Researcher: A tyrosine stands out from a helix in the middle of this site, on the transcription regulator PadR N-terminal domain-containing protein from Candidatus Bathyarchaeota. Against it lies the four-stranded sheet of a 74-residue minibinder.

Target sequence: MENKFVRQIRRRLVKNFLDTIFLSELKKNQPQSAYALMNLVHRKFGFLISAGTVYALLYSMERKELVKGEISENKRIYRLTKKGKETIDIILKTKEEILQYAKTVF

Starting binder: MTLKEKIKKAKELFLEKVKEIVGDLDSYTLDIEYDEVGGLLFIHMKATNNGKPIAFEALINLNTMKIIFLEKYQ

This is the structural model for those sequences.
């Protein structure tokens, strides 16, 4: 059984990296609806994140020109922009450096 | 304008728009979520129209009272 403190740290990590998680998932499989991304977070990490939180984040990412939403078959779907693809590619290239740095923090 | 008043006005705007699309509804419920950082209101509506279930979702900017998107689901 997972320690309550460890579970809280994992939840904080997921919530603080939701934008990166969404970019990474869209790189693998696009387009995706907000509900598909919600379901992925639940299946992969075991956390329920509200539709409102997901839509607000996607709107913010759209304003940053990282994703683009459009209506298809009566639902809103999202794709990476060129900037979004470049951004996630850079993040993935630096992932190992980030992990090594985290080892030194605690 | 207070946050309560902004939410009430945004709900009214949403309902007016829904009426334009499908006319009057038999019944409905609204589930709303406020995002403070963006000043955004998310609305999920479950409704019945002529005995059939429908839903709407919308995202509204509470600072401008503009609908960012509004979508119907059946």

Modeller: That tyrosine is the target's Y55, and the binder's F42, L59 and F69 surround it. Every structure and binding change here is a computational prediction, not an observation.

Researcher: What do the binder substitutions D35Q and N63D do?

Modeller: Together they far outperform the start in silico. On the first strand, D35 touches target A56, while the longer, neutral Q35 also reaches G52, which may suit this small-residue patch of helix. Loop position 63 makes no lasting contact either way, though its share cannot be separated. Both carry forward into the running best.

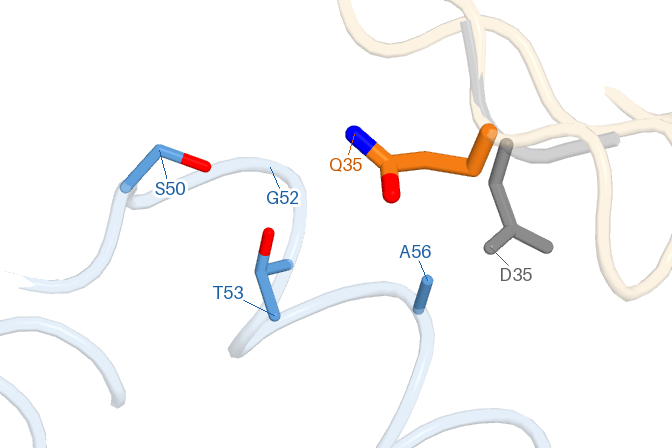
D35Q near target S50, G52, T53 and A56, with the old side chain gray, the new one orange and target residues blue. Dashes in these pictures mark polar contacts in a single prediction; the text follows the consensus of the predictions, so the two can differ.

Researcher: What about F42I, E57R and L59K?

Modeller: This mutant underperforms the running best badly in silico. F42, on the second strand, covers target A51, G52 and Y55. On the third, E57 hydrogen-bonds to target Y35 and Y55, and L59 rests against target Y55 and Y59. The mutant cannot be placed reliably, perhaps because it loses a ring and puts positive charges among the tyrosines.

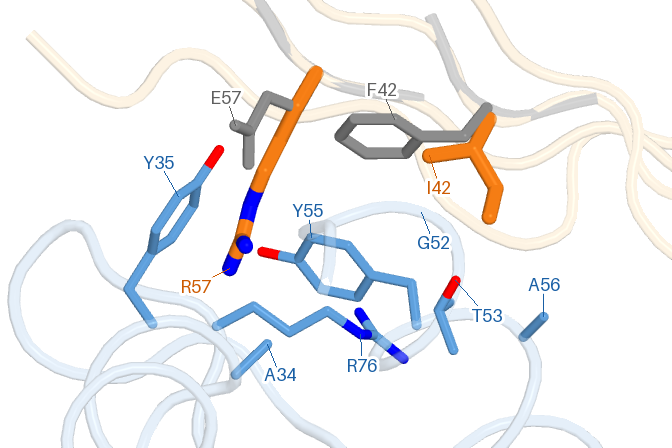
F42I and E57R overlaid on the earlier pose, near target Y35, G52, Y55 and A56.

Researcher: And E33S, E57T and Q74A?

Modeller: They underperform by a wide margin in silico, leaving the binding mode uncertain. The binder's first-strand E33 normally hydrogen-bonds to target S50 and the G52 backbone, while its Q74 only grazes target N74. Serine and threonine are plausibly too short to replace the glutamates.

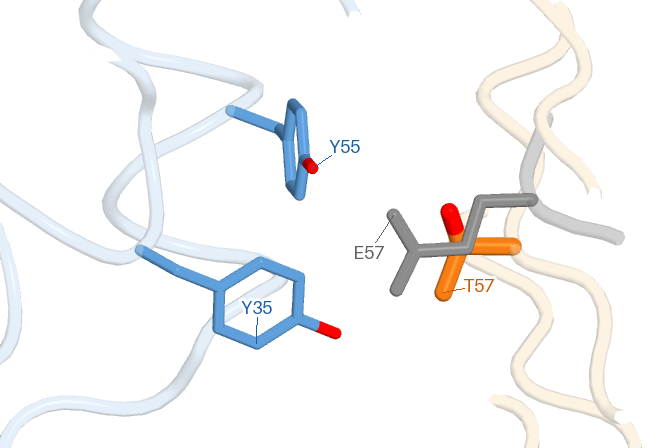
E57T beside target Y35 and Y55.

Researcher: How does E71D fare alone?

Modeller: In silico it greatly outperforms the running best, and replaces it. On the fourth strand, E71 lies against target I71 and R76 and forms a salt bridge with the arginine. D71 keeps the bridge and the I71 contact but stops packing along R76. A shorter, less flexible acid may hold that charge pair more economically.

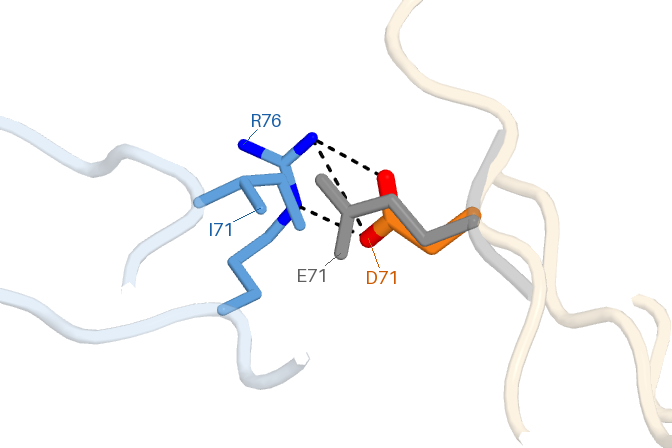
E71D with target I71 and R76.

Researcher: What happens with L59I?

Modeller: It underperforms sharply in silico. In the running best, the binder's L59 leans on target Y59, but with isoleucine no dependable arrangement emerges. The two are equally large and similarly hydrophobic, so branching next to the backbone probably fits poorly here.

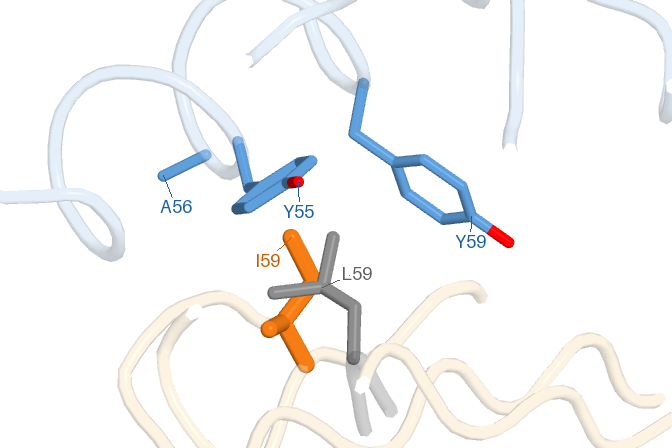
L59I near target Y55, A56 and Y59.

Researcher: Then F42L, L59F and Y73S?

Modeller: The mutant heavily underperforms in silico, and its placement is unresolved. It removes the ring over target A51, G52 and Y55, adds bulk beside target Y59, and shortens the fourth-strand residue touching target N74. Any of these could spoil the fit.

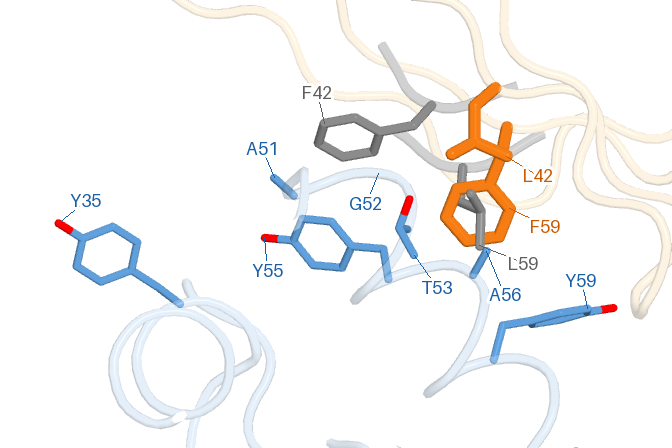
F42L and L59F near target A51, G52, Y55 and Y59.

Researcher: What of E57D, L59I and K72H?

Modeller: These underperform severely in silico, with no trustworthy pose. Aspartate may fall short of target Y35 and Y55, and the binder's K72 only brushes target N74 to begin with. Since L59I does comparable damage alone, little can be concluded about its companions.

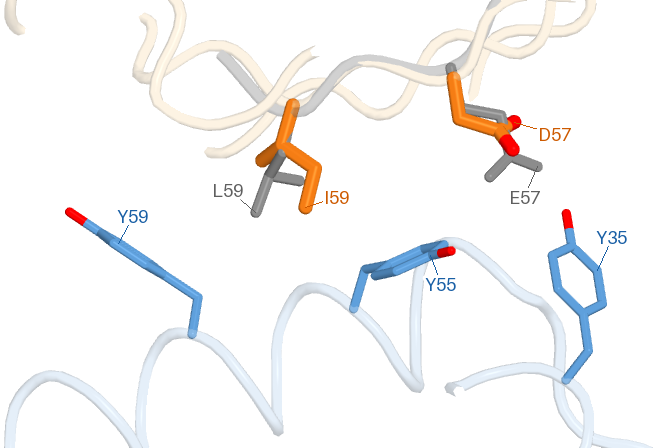
E57D and L59I superimposed on the earlier pose, with target Y35, Y55 and Y59.

Researcher: How about E33D with L40E?

Modeller: In silico the pair underperforms drastically, and the docking is uncertain. Shortening E33 may break its bonds to target S50 and G52. The binder's L40, on the second strand, sits against target A56 and Y59, a largely nonpolar spot where burying a charge is likely costly.

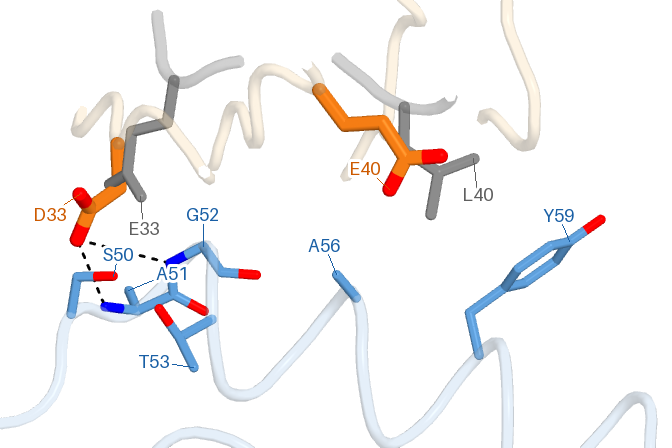
E33D and L40E near target S50, G52, A56 and Y59.

Researcher: And L40N, I68V and F69L?

Modeller: That combination far underperforms in silico. N40 lets go of target A56 and Y59. On the fourth strand, V68 preserves the contact with target Y59, while L69 keeps target R76 but loses Y55. The binder's E57 now presses on Y55, apparently too little to offset the lost hydrophobic cover.

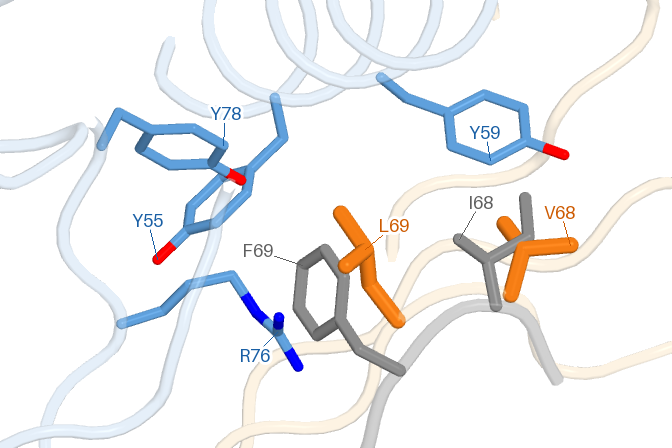
F69L and I68V with target Y55, Y59, R76 and Y78.

Researcher: What comes of Q35N and F69Y?

Modeller: They underperform the running best by a long way in silico. The binder's N35 retains target A56 but loses G52, which its E33 now lies against. Y69 touches target Y55 and R76 as phenylalanine does. Lost reach or a poorly accommodated hydroxyl could be responsible.

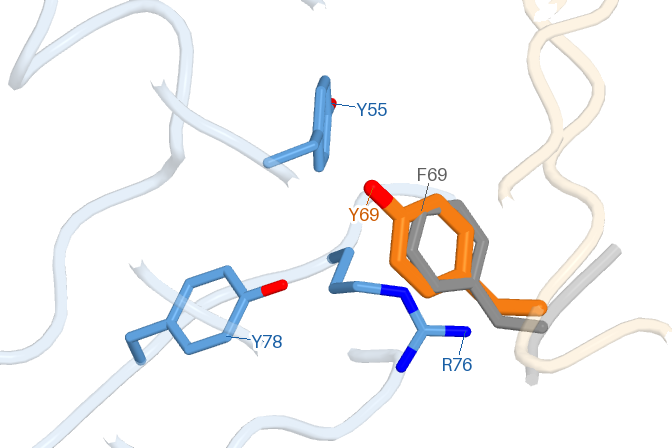
F69Y beside target Y55, R76 and Y78.

Researcher: What about E33S, E57P and Y73M?

Modeller: In silico this mutant underperforms greatly. S33 loses the hydrogen bonds to target S50 and G52, and P57, which may also distort its strand, loses those to target Y35 and Y55. M73 moves from target N74 to Y35. The binder's Q35 leaves G52 and A56 to bond with S50, and its V37 meets A56, a rearrangement that evidently fails to compensate.

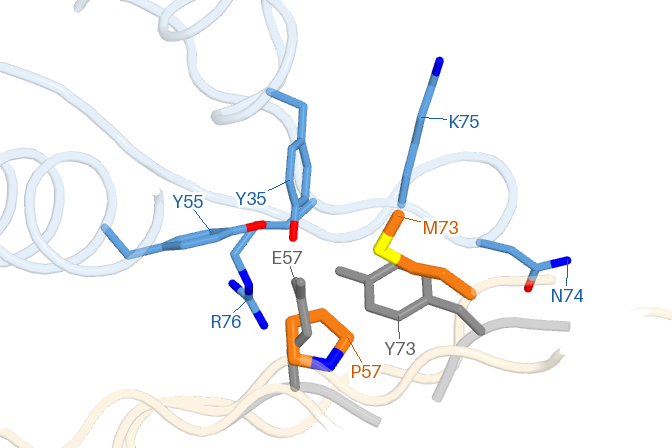
Y73M and E57P near target Y35, Y55, N74 and R76.

Researcher: And I68L with Q74T?

Modeller: The pair underperforms in silico, plainly but not drastically. L68 still touches target Y59, and T74, in the binder's terminal loop, gains a backbone hydrogen bond to target N74. These contacts do not explain the decline.

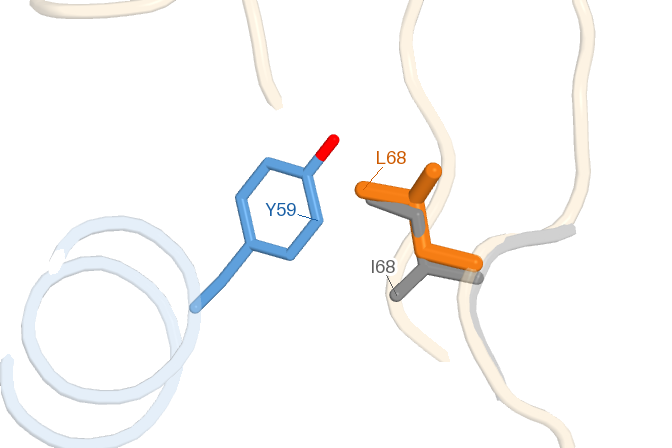
I68L beside target Y59.

Researcher: How do L40F, E57L and Y73Q compare?

Modeller: They underperform by a large margin in silico. F40 keeps target Y59 but loses A56, and Q73 merely skims target Y35 and N74. L57 lies against target Y55 but cannot accept hydrogen bonds from the tyrosine hydroxyls, a likely part of the cost.

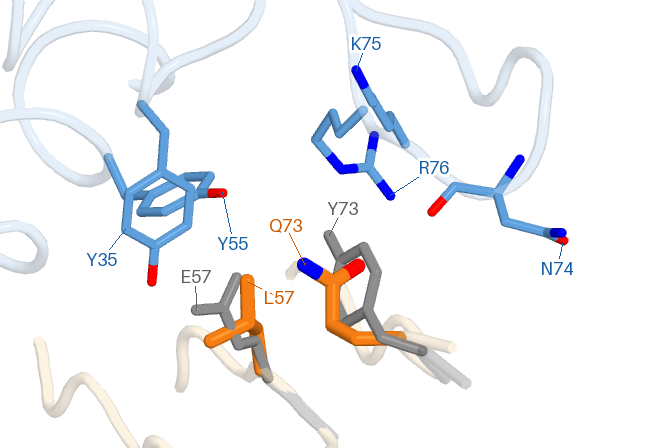
E57L and Y73Q near target Y35, Y55 and N74.

Researcher: What about E57M and D71Y?

Modeller: This mutant strongly underperforms in silico. M57 touches target Y35 and Y55 without hydrogen bonding. Y71 bonds to Y55 and spreads over target I71, N74, K75 and R76, but gives up the salt bridge. The binder's Q35 takes over E33's bonds to S50 and G52, and its V37 reaches A56. Broader contact seems a poor trade for the acids' specific pairings.

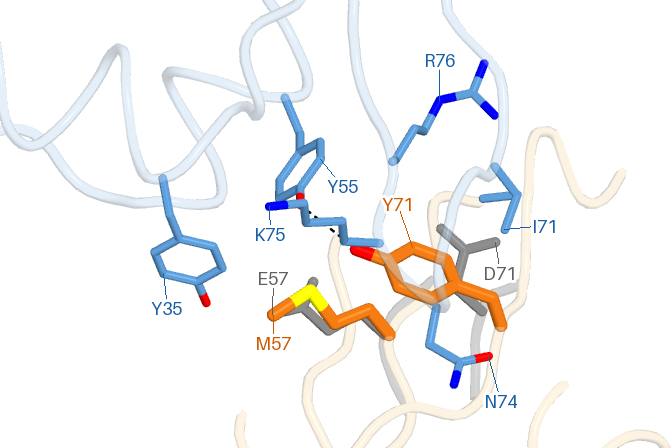
D71Y and E57M with target Y35, Y55, I71 and R76.

Researcher: And Q35M, L59I and Y73P?

Modeller: They underperform steeply in silico, and no orientation is convincing. Methionine removes the amide beside target G52 and A56, and proline may disrupt the strand near target N74. L59I could account for the result by itself, however.

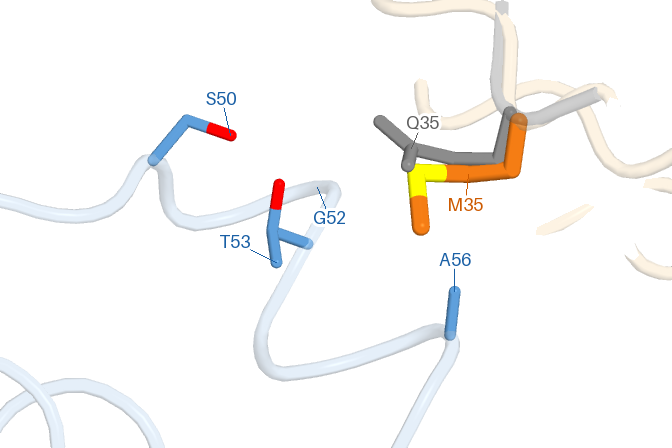
Q35M mapped onto the earlier pose, near target S50, G52, T53 and A56.

Researcher: What does L40Q do alone?

Modeller: It far underperforms the running best in silico. Q40 still meets target Y59 but loses A56, as F40 and N40 also do. This suggests the position needs a nonpolar side chain shaped to touch both.

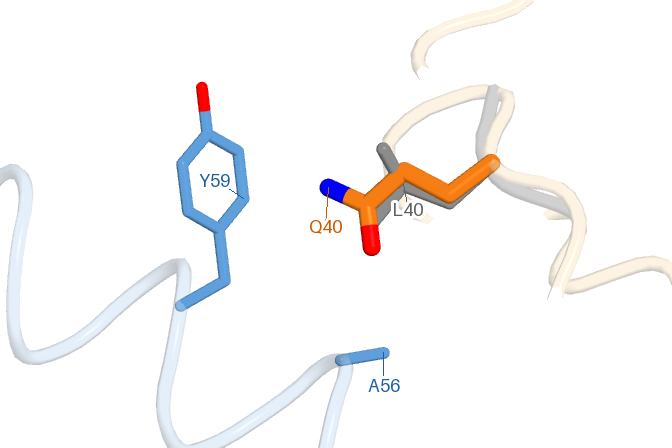
L40Q with target A56 and Y59.

Researcher: What about G38Q, L40V and I68V?

Modeller: This mutant clearly outperforms the running best in silico. Q38 gives a binder loop a new contact with target A56. V40 keeps both A56 and target Y59, and V68 stays against that tyrosine. The binder's L59 regains target Y55, and its N61 hydrogen-bonds to target Y59. Smaller side chains may let the sheet settle closer, though no substitution can be credited alone. All three are kept.

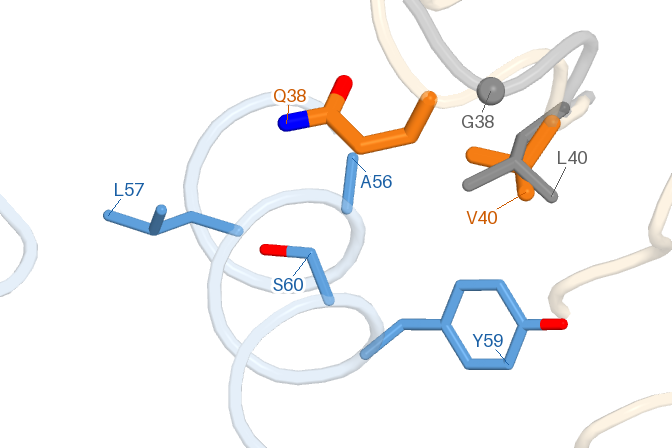
L40V and G38Q near target A56, L57, Y59 and S60.

Researcher: Which design is best overall?

Modeller: That last mutant, carrying D35Q, G38Q, L40V, N63D, I68V and E71D. It far outperforms the start in silico, with a confidently predicted interface.

Final binder: MTLKEKIKKAKELFLEKVKEIVGDLDSYTLDIEYQEVQGVLFIHMKATNNGKPIAFEALINLDTMKIVFLDKYQ

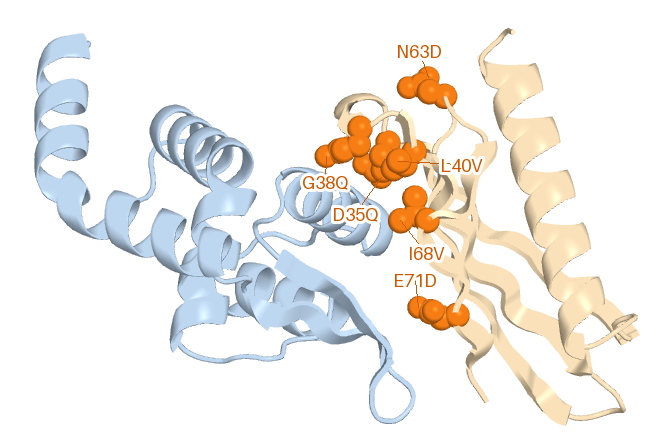
The final complex, with the target pale blue, the binder pale orange and side chains that differ from the start as orange spheres.

Researcher: So what does this target want from a binder?

Modeller: The predictions favor a closely fitted hydrophobic core over its helix: the binder's F42, L59 and F69 around target Y55, and compact V40 and V68 against target Y59. Around that core, they favor polar groups with the proper reach. These are E33 for target S50 and G52, E57 for Y35 and Y55, the short D71 for R76, N61 for target Y59, and glutamines at 35 and 38 beside A56.

They disfavor polar residues at binder position 40 and isoleucine at 59. Replacing E33, F42, E57 or F69 also looks risky, although those positions change only alongside others, so their individual weight remains uncertain.